Biochemist: A phenylalanine sits among lysines and arginines on a helix of our target, UPF0310 protein MAV_1800, and a 73-residue minibinder closes around it.

The target sequence is MTNWINTVSRDHVEAGVRGRFTQANHGKPHMLRKMARGDWIVFYSPKTVYPDGEPLQAFTAIGQVADDEPYRAEMTPDFQPWRRKVDFLDCTQTPIRPLIDQLDFIEDKARWGYKFRFGVFKIDDHDLEVIRSAMTDS

The starting binder is EEWIDKFLEELFNYLVNELGFDSEELKEDFEYFAKLLREILKENNPDSEEELKEYVKDSLMDFKEYLIENFRQ

Here is the predicted structure of the unmutated complex.
């Protein structure tokens, strides 16, 4: 079982929550193919709206992969992104800054935003628990 | 591998020469970004060279946009 961060603006995360799906890497399948059913995905949103929304810098959703392989959606005739089905947990939007010092994947605190430029990447169980606990603490 | 270095060099030169970024400051940021890129590629082991190139180009474009937005000259 693998844990993932997926970097997506909040508006797109909200659409995915309503539709029970996620996309990655501008609709491409290569990172989605590496995900297995039951893997955890945490959604990090640098902004409220892509591409010109307000800064947000928060984790905005969390869920588990609910299918065995990517499927293709048709959003428009010219845009048919690849997706995975996701079972989303109830959660609270959680700013990243209070958590930065606790996260193993952030090796350079001054450059904490750099890894998110890759869109989707793996995190260890410690980092998942730090984030999931913060997002589901009620 | 050698083409990754070429893509990085092209972006670095573009930022310095066309957008006026300071080369000494930018070099440190690029070295760290390149380190992260190589780690992610090792961990996720791409399925094909075409997918690898596409992933690298997309990542570099996102990094460029991030630098322009957050580290303007």
């Amino acid at each position: 079982m693998t844990n993932w961060i997926n970097t997506v603006s909040r508006d797109h995360v909200e659409a995915g929550v309503r539709g029970r799906f996620t996309q990655a890497n501008h609709g491409k399948p290569h990172m989605l193919r590496k995900m297995a059913r039951g893997d955890w995905i945490v959604f990090y949103s640098p902004k409220t709206v892509y591409p010109d929304g307000e800064p947000l810098q928060a984790f905005t959703a969390i869920g588990q992969v609910a299918d065995d392989e990517p499927y293709r959606a048709e959003m428009t005739p010219d845009f048919q992104p690849w997706r995975r089905k996701v079972d989303f947990l109830d959660c609270t939007q959680t700013p990243i800054r209070p958590l930065i010092d606790q996260l193993d994947f952030i090796e350079d605190k001054a450059r904490w935003g750099y890894k998110f430029r890759f869109g989707v990447f793996k995190i260890d169980d410690h980092d998942l628990e730090v984030i999931r606990s913060a997002m589901t603490d009620s | 591998e050698e083409w990754i270095d070429k893509f990085l060099e092209e972006l670095f030169n573009y930022l310095v020469n066309e957008l006026g970024f300071d080369s000494e400051e930018l070099k440190e940021d690029f070295e760290y970004f390149a380190k992260l890129l190589r780690e992610i590629l090792k961990e996720n082991n791409p399925d094909s060279e075409e997918e690898l190139k596409e992933y690298v180009k997309d990542s570099l474009m996102d990094f460029k946009e991030y630098l322009i937005e957050n580290f303007r000259q």

Structural biologist: That is the target's F118, which the binder meets with its second and third helices. Every structure here is computed, and every verdict on binding comes from a prediction, not a measurement.

Biochemist: What does L37F do in the binder's second helix?

Structural biologist: It is expected to reduce affinity. L37 rests against the target's F118, and the variant has no reliable docking arrangement. A rigid ring may be too bulky here.

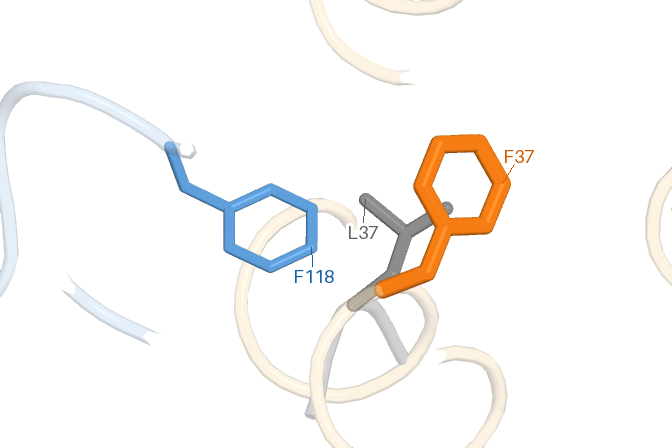
Binder L37F beside target F118, with the old side chain gray, the new one orange and target residues blue. Here and below, any dashes link polar atoms that lie close in one sampled model; the text counts only contacts that most of the models share.

Biochemist: And D29L, on the same helix?

Structural biologist: That is predicted to be severely damaging. D29 forms a salt bridge with the target's R111 and both hydrogen-bonds to and packs against its Y114. Leucine can make neither polar bond, which probably explains why no convincing complex emerges.

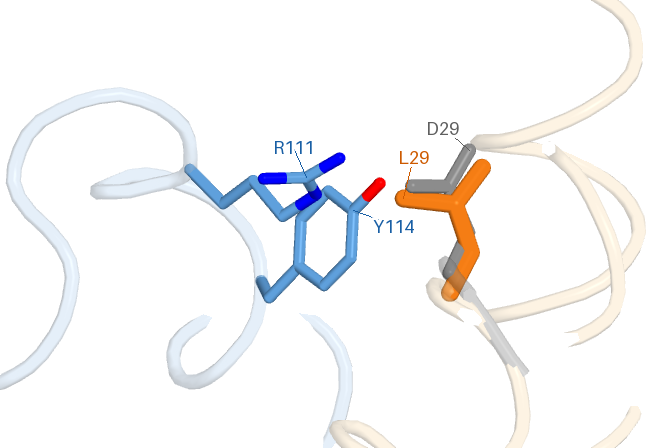
Binder D29L with target R111 and Y114.

Biochemist: What about E28Y and D29Y, with E51D in the third helix?

Structural biologist: Affinity is expected to fall sharply. The tyrosines remove both acids paired with the target's R111, while aspartate shortens the side chain reaching its H30 and R33. The binder's placement becomes uncertain, and the replacements cannot be judged separately.

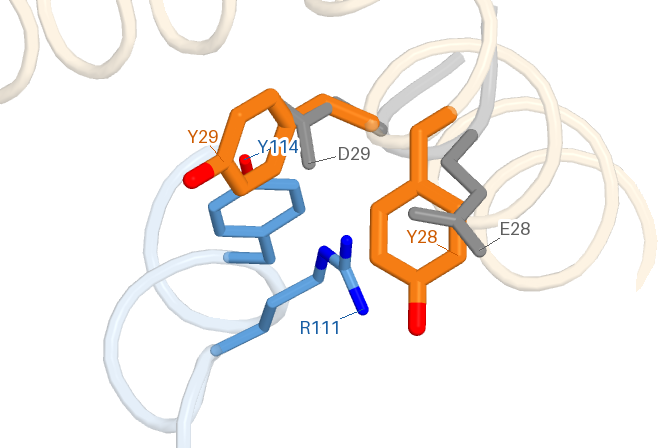
Binder D29Y and E28Y, laid onto the earlier design's pose, with target R111 and Y114.

Biochemist: Suppose D29Y comes with N44S and Y55R.

Structural biologist: The prediction is heavily damaging, with no trustworthy pose. Besides giving up D29's charge, the variant shortens N44, which lies against the target's M31 and K34, and replaces the Y55 ring touching its H30 and F118. Arginine may also be unwelcome on so basic a surface.

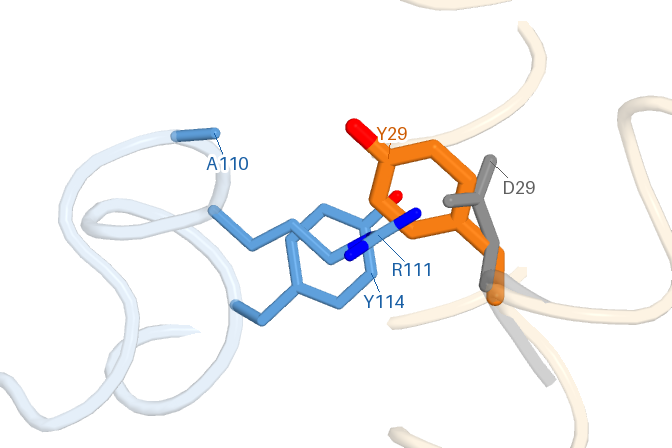
Binder D29Y, laid onto the earlier design's pose, with target A110, R111 and Y114.

Biochemist: How do E39K, N44R and Y66I fare?

Structural biologist: They are expected to reduce affinity greatly, and the docking is unresolved. Lysine could relieve the binder's repulsion between E39 and the target's E107. However, R44 brings positive charge toward the target's K34, and isoleucine removes a ring covering its G113, Y114 and R117.

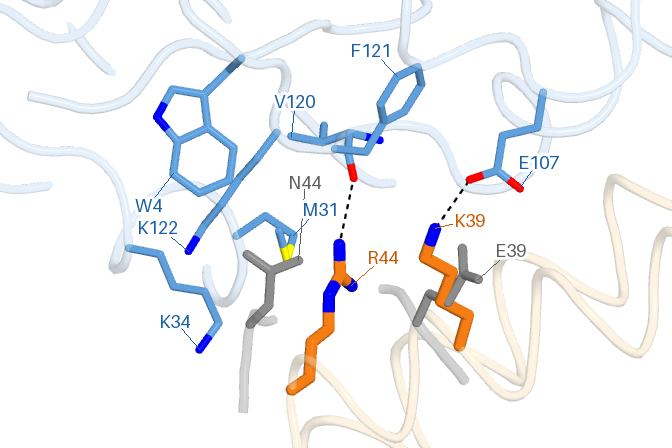
Binder N44R and E39K with target W4, M31, K34, E107, V120, F121 and K122.

Biochemist: And E28Q alone?

Structural biologist: It is predicted to be tolerated, with essentially no change. E28's salt bridge to the target's R111 dwindles to a glancing contact, so it seems dispensable while the binder's D29 remains. The starting design stays the incumbent, our best so far.

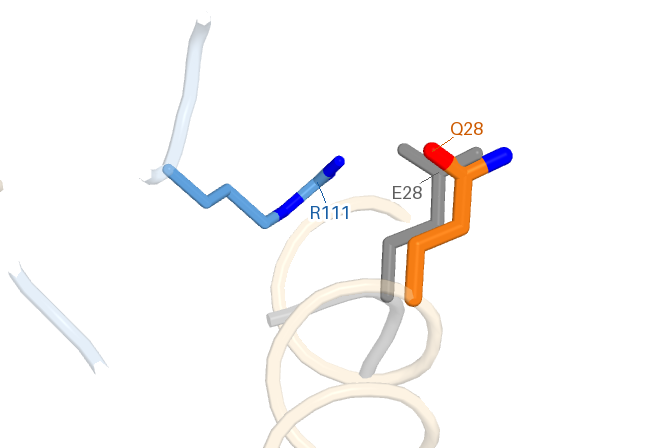
Binder E28Q with target R111.

Biochemist: What happens with L37K, Y55K and F63W?

Structural biologist: A steep reduction in affinity is expected, and the binder finds no dependable position. Lysines replace two residues touching the target's F118, plausibly putting charge into nonpolar packing. Tryptophan also enlarges the ring facing its Y114 and R117.

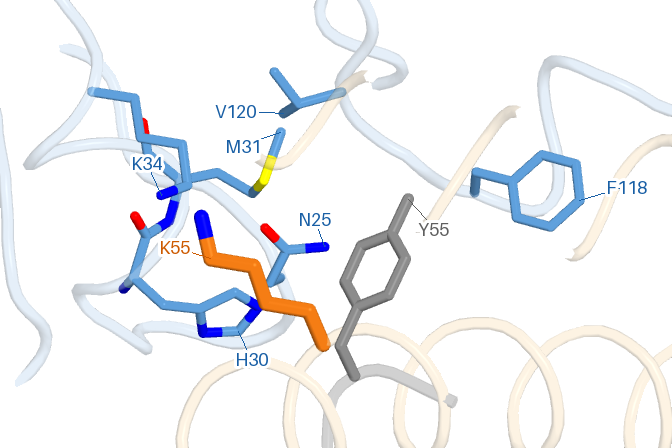
Binder Y55K, laid onto the earlier design's pose, with target N25, H30, M31, K34, F118 and V120.

Biochemist: Take Y32K, F33V, N44W and S59Y.

Structural biologist: That variant is predicted to be very damaging. It removes the Y32 ring from the target's D108, R111 and Y114, and the F33 ring from its Y114, R117 and F118, while adding bulk at binder positions 44 and 59. Without a credible pose, gaps and crowding are both only suspects.

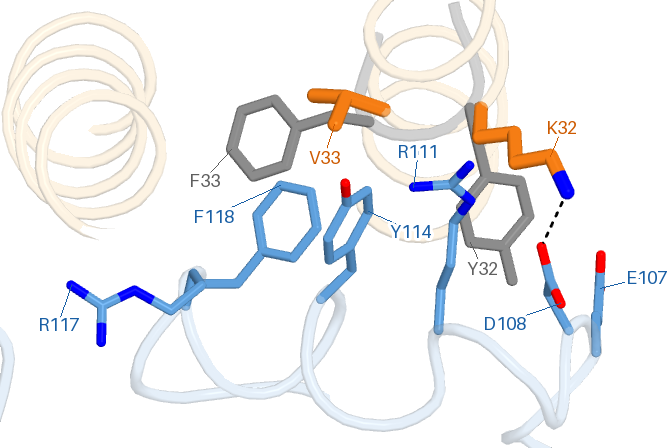
Binder Y32K and F33V with target E107, D108, R111, Y114, R117 and F118.

Biochemist: What does E51F do?

Structural biologist: It is expected to enhance affinity and becomes the incumbent. Glutamate touches the target's H30 and pairs with its R33. Phenylalanine forfeits that salt bridge but lies against both H30 and M31, and the binder's D62 gains a bridge to the target's R117. Covering nonpolar surface seems worth more here than the original charge pair.

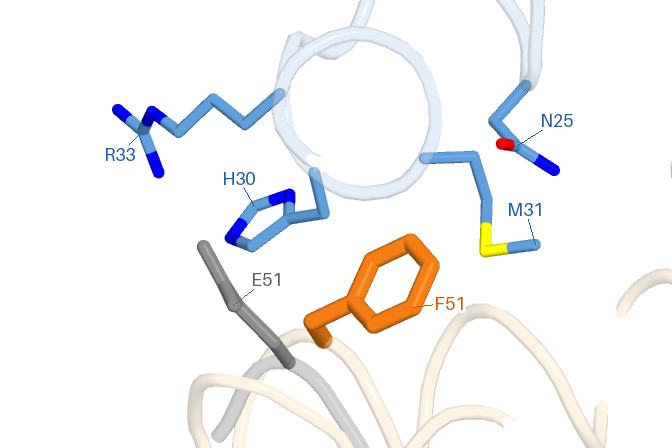
Binder E51F with target N25, H30, M31 and R33.

Biochemist: And S48D, in the loop before the third helix?

Structural biologist: This is predicted to be advantageous and is carried forward. Serine only brushes the target's H30, whereas aspartate packs against it and forms a hydrogen bond. The longer reach and carboxylate acceptor probably suit histidine.

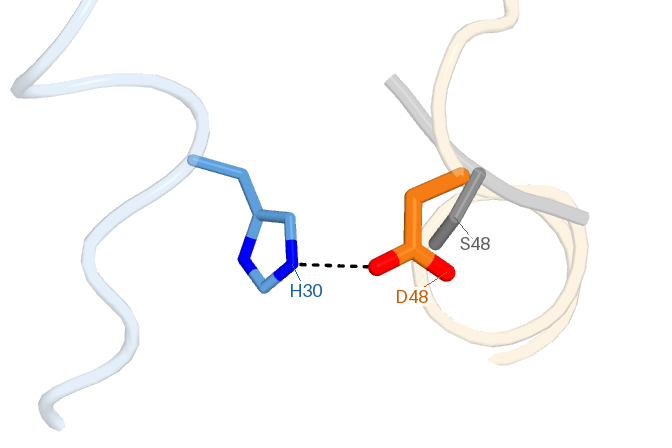
Binder S48D with target H30.

Biochemist: How about D29E, E54D, Y55F and K57R?

Structural biologist: Conservative as they look, they are expected to reduce affinity substantially. E29 keeps the bonds to the target's R111 and Y114, D54 still pairs with its K28, and position 57 makes no lasting contact either way. Y55 in the incumbent hydrogen-bonds to the backbone of the target's F118, while F55 simply packs on that residue. The contacts do not explain so large a drop.

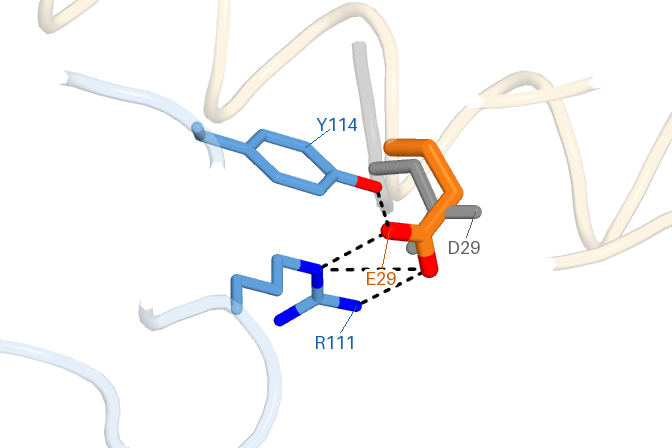
Binder D29E with target R111 and Y114.

Biochemist: What of N44L, D58M and M61K?

Structural biologist: Together they are expected to enhance affinity, giving a new incumbent. L44 keeps the packing on the target's M31 and K34, adds its W4, and makes a backbone hydrogen bond to K34. M58 settles against the target's H26, which aspartate hardly reaches, and K61 has no regular partner. The binder's E43 also meets the target's K122, though E54 loses its bridge to the target's K28. Broader nonpolar contact may be the benefit, but no single replacement can claim it.

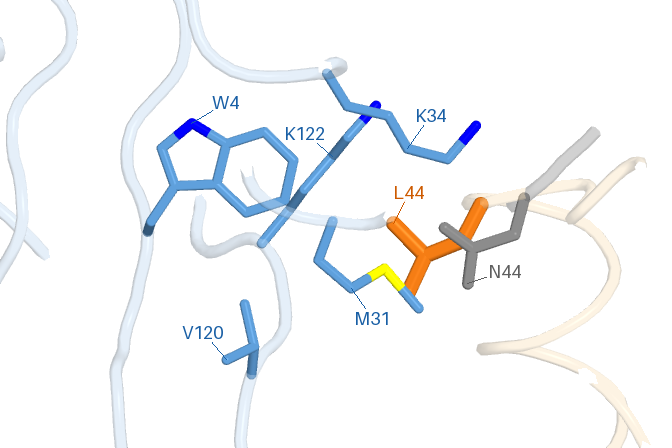
Binder N44L with target W4, M31, K34, V120 and K122.

Biochemist: Consider N45D, F63M and L67A.

Structural biologist: The set is predicted to be strongly damaging. D45 gains a salt bridge to the target's K34, but the binder's L44 loses its hold on that lysine. M63 scarcely reaches the target's R117, where phenylalanine covers both it and Y114, and A67 loses a faint contact with Y114. Hollowing out this packing may outweigh the contacts gained.

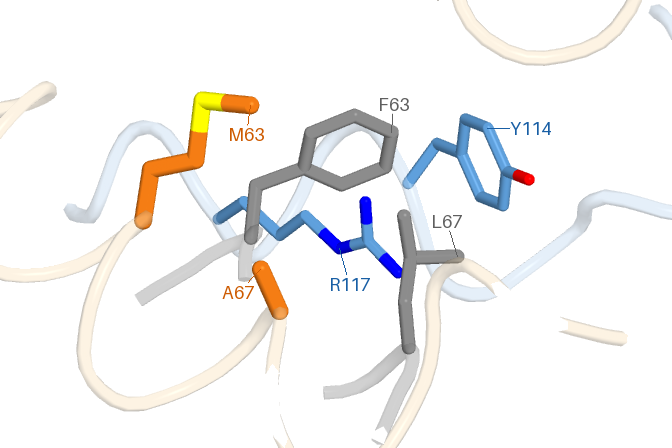
Binder F63M and L67A with target Y114 and R117.

Biochemist: And D29E, L36K, F51S and Y55W?

Structural biologist: Affinity is expected to drop greatly, with no well-defined complex. Lysine replaces a leucine nestled against the target's Y114, K115 and F118, and serine removes a ring now spanning its N25, K28, H30 and M31. Either could be costly, as could the larger side chains at binder positions 29 and 55.

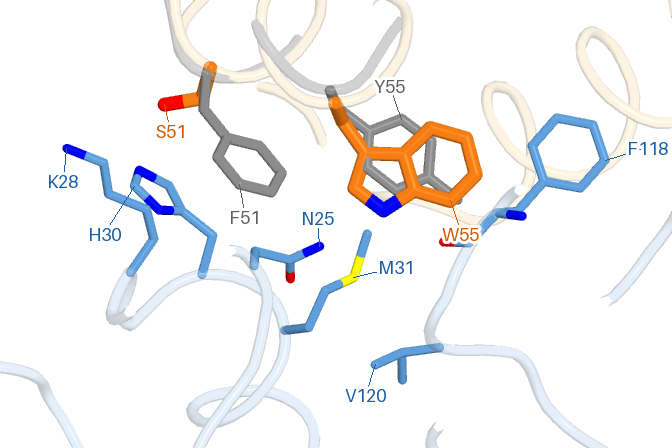
Binder Y55W and F51S, laid onto the earlier design's pose, with target N25, K28, H30, M31, F118 and V120.

Biochemist: What about D29S, L37M, E43D and F51V?

Structural biologist: They are predicted to be damaging. S29 hydrogen-bonds to the target's R111 and Y114 but cannot form a salt bridge. V51 reaches only the target's H30, from which the binder's D48 disengages. M37 and D43 keep their contacts, so the lost charge and smaller cover are the likelier causes.

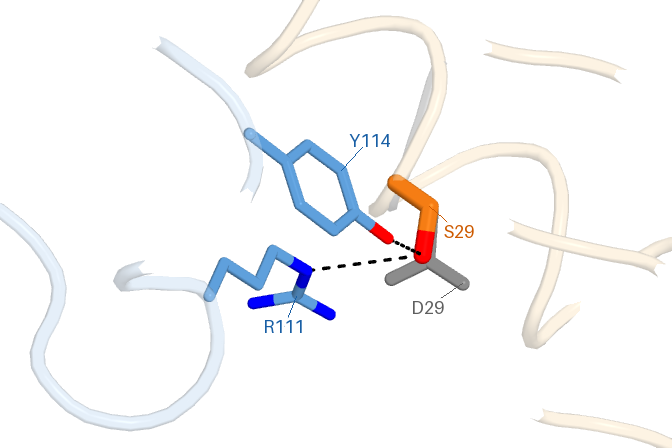
Binder D29S with target R111 and Y114.

Biochemist: How do F33V, I40M, L44F and M58H compare with the incumbent?

Structural biologist: They are expected to reduce affinity. V33 retains the target's Y114 but loses R117 and F118, M40 loses its K115, and F44 trades its W4 and K34 for H30. H58 still touches the target's H26. New salt bridges from the binder's E43 to the target's K34 and K122 apparently cannot offset the altered packing.

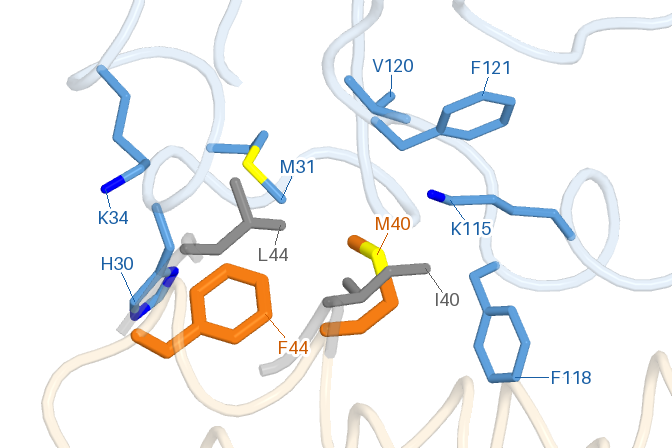
Binder I40M and L44F with target H30, M31, K34, K115, F118, V120 and F121.

Biochemist: And L36V alone?

Structural biologist: That replacement is predicted to be damaging. Valine still touches the target's K115 and F118 but falls short of Y114, and the binder's L44 slips off the target's K34. Leucine's reach may matter, and valine is also less suited to helices.

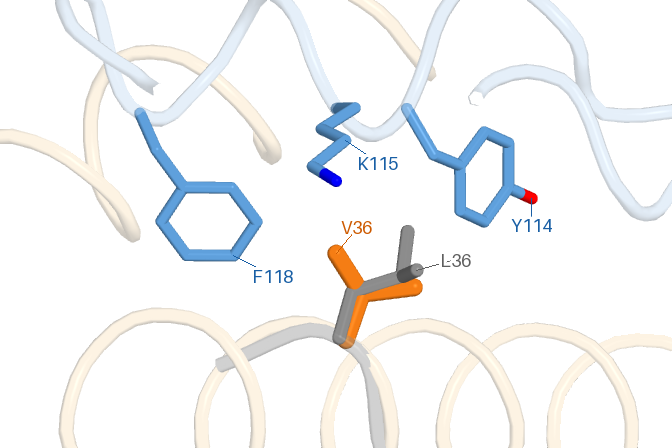
Binder L36V with target Y114, K115 and F118.

Biochemist: What do S23P, I40N, Y55F and F71M do?

Structural biologist: The combination is predicted to be advantageous and becomes the incumbent. N40 gives up the target's K115 but keeps F118 and F121 and hydrogen-bonds to the backbone of V120. F55 exchanges its hydrogen bond for packing on the target's F118, while positions 23 and 71 have no consistent target contact. The binder's N45 gains a backbone bond to the target's K34, and D48 loses its bond to the target's H30. Asparagine's new bond is a plausible contributor, though not isolated. Y55F also appears in a much poorer variant, so it cannot be judged alone.

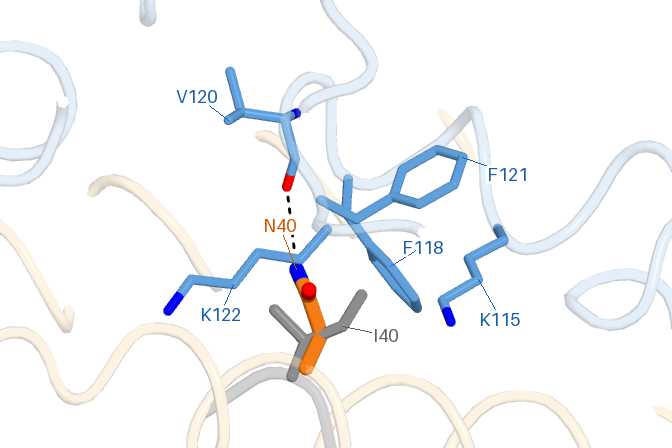
Binder I40N with target K115, F118, V120, F121 and K122.

Biochemist: Which design comes out best overall?

Structural biologist: This one, with a confidently modelled interface and an expected affinity far above the start. It carries S23P, I40N, N44L, S48D, E51F, Y55F, D58M, M61K and F71M.

Its sequence is EEWIDKFLEELFNYLVNELGFDPEELKEDFEYFAKLLRENLKELNPDDEEFLKEFVKMSLKDFKEYLIENMRQ

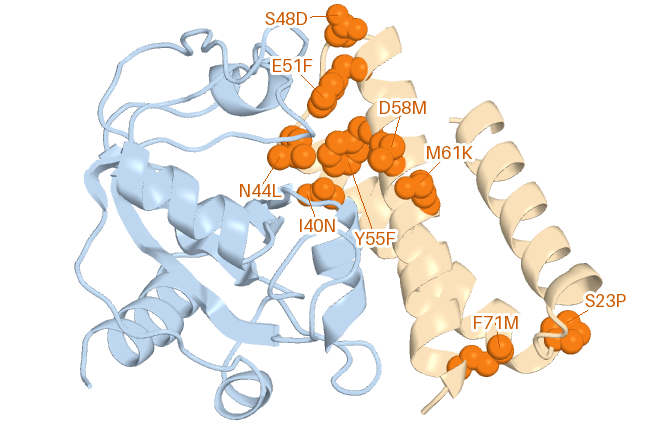
The whole final complex, with the target pale blue, the binder pale orange and side chains that differ from the start as orange spheres.

Biochemist: So what does this target want from a binder?

Structural biologist: The predictions favor close nonpolar packing around the target's Y114, R117 and F118, supplied by leucines at binder positions 36 and 37 and aromatic rings at 32, 33, 55, 63 and 66. They favor aspartate at 29, facing the target's R111 and Y114, while the charge at 28 appears optional. Near the target's H30 and M31, they prefer phenylalanine at binder position 51 and aspartate at 48. Asparagine at 40, leucine at 44 and methionine at 58 have support only in combinations, as do the rings around that first patch.

They argue against leucine at binder position 29, valine at 36 and phenylalanine at 37. Less certainly, they discourage shrinking the interface rings, putting lysine or arginine into the nonpolar packing, and counting on extra salt bridges to repay lost fit.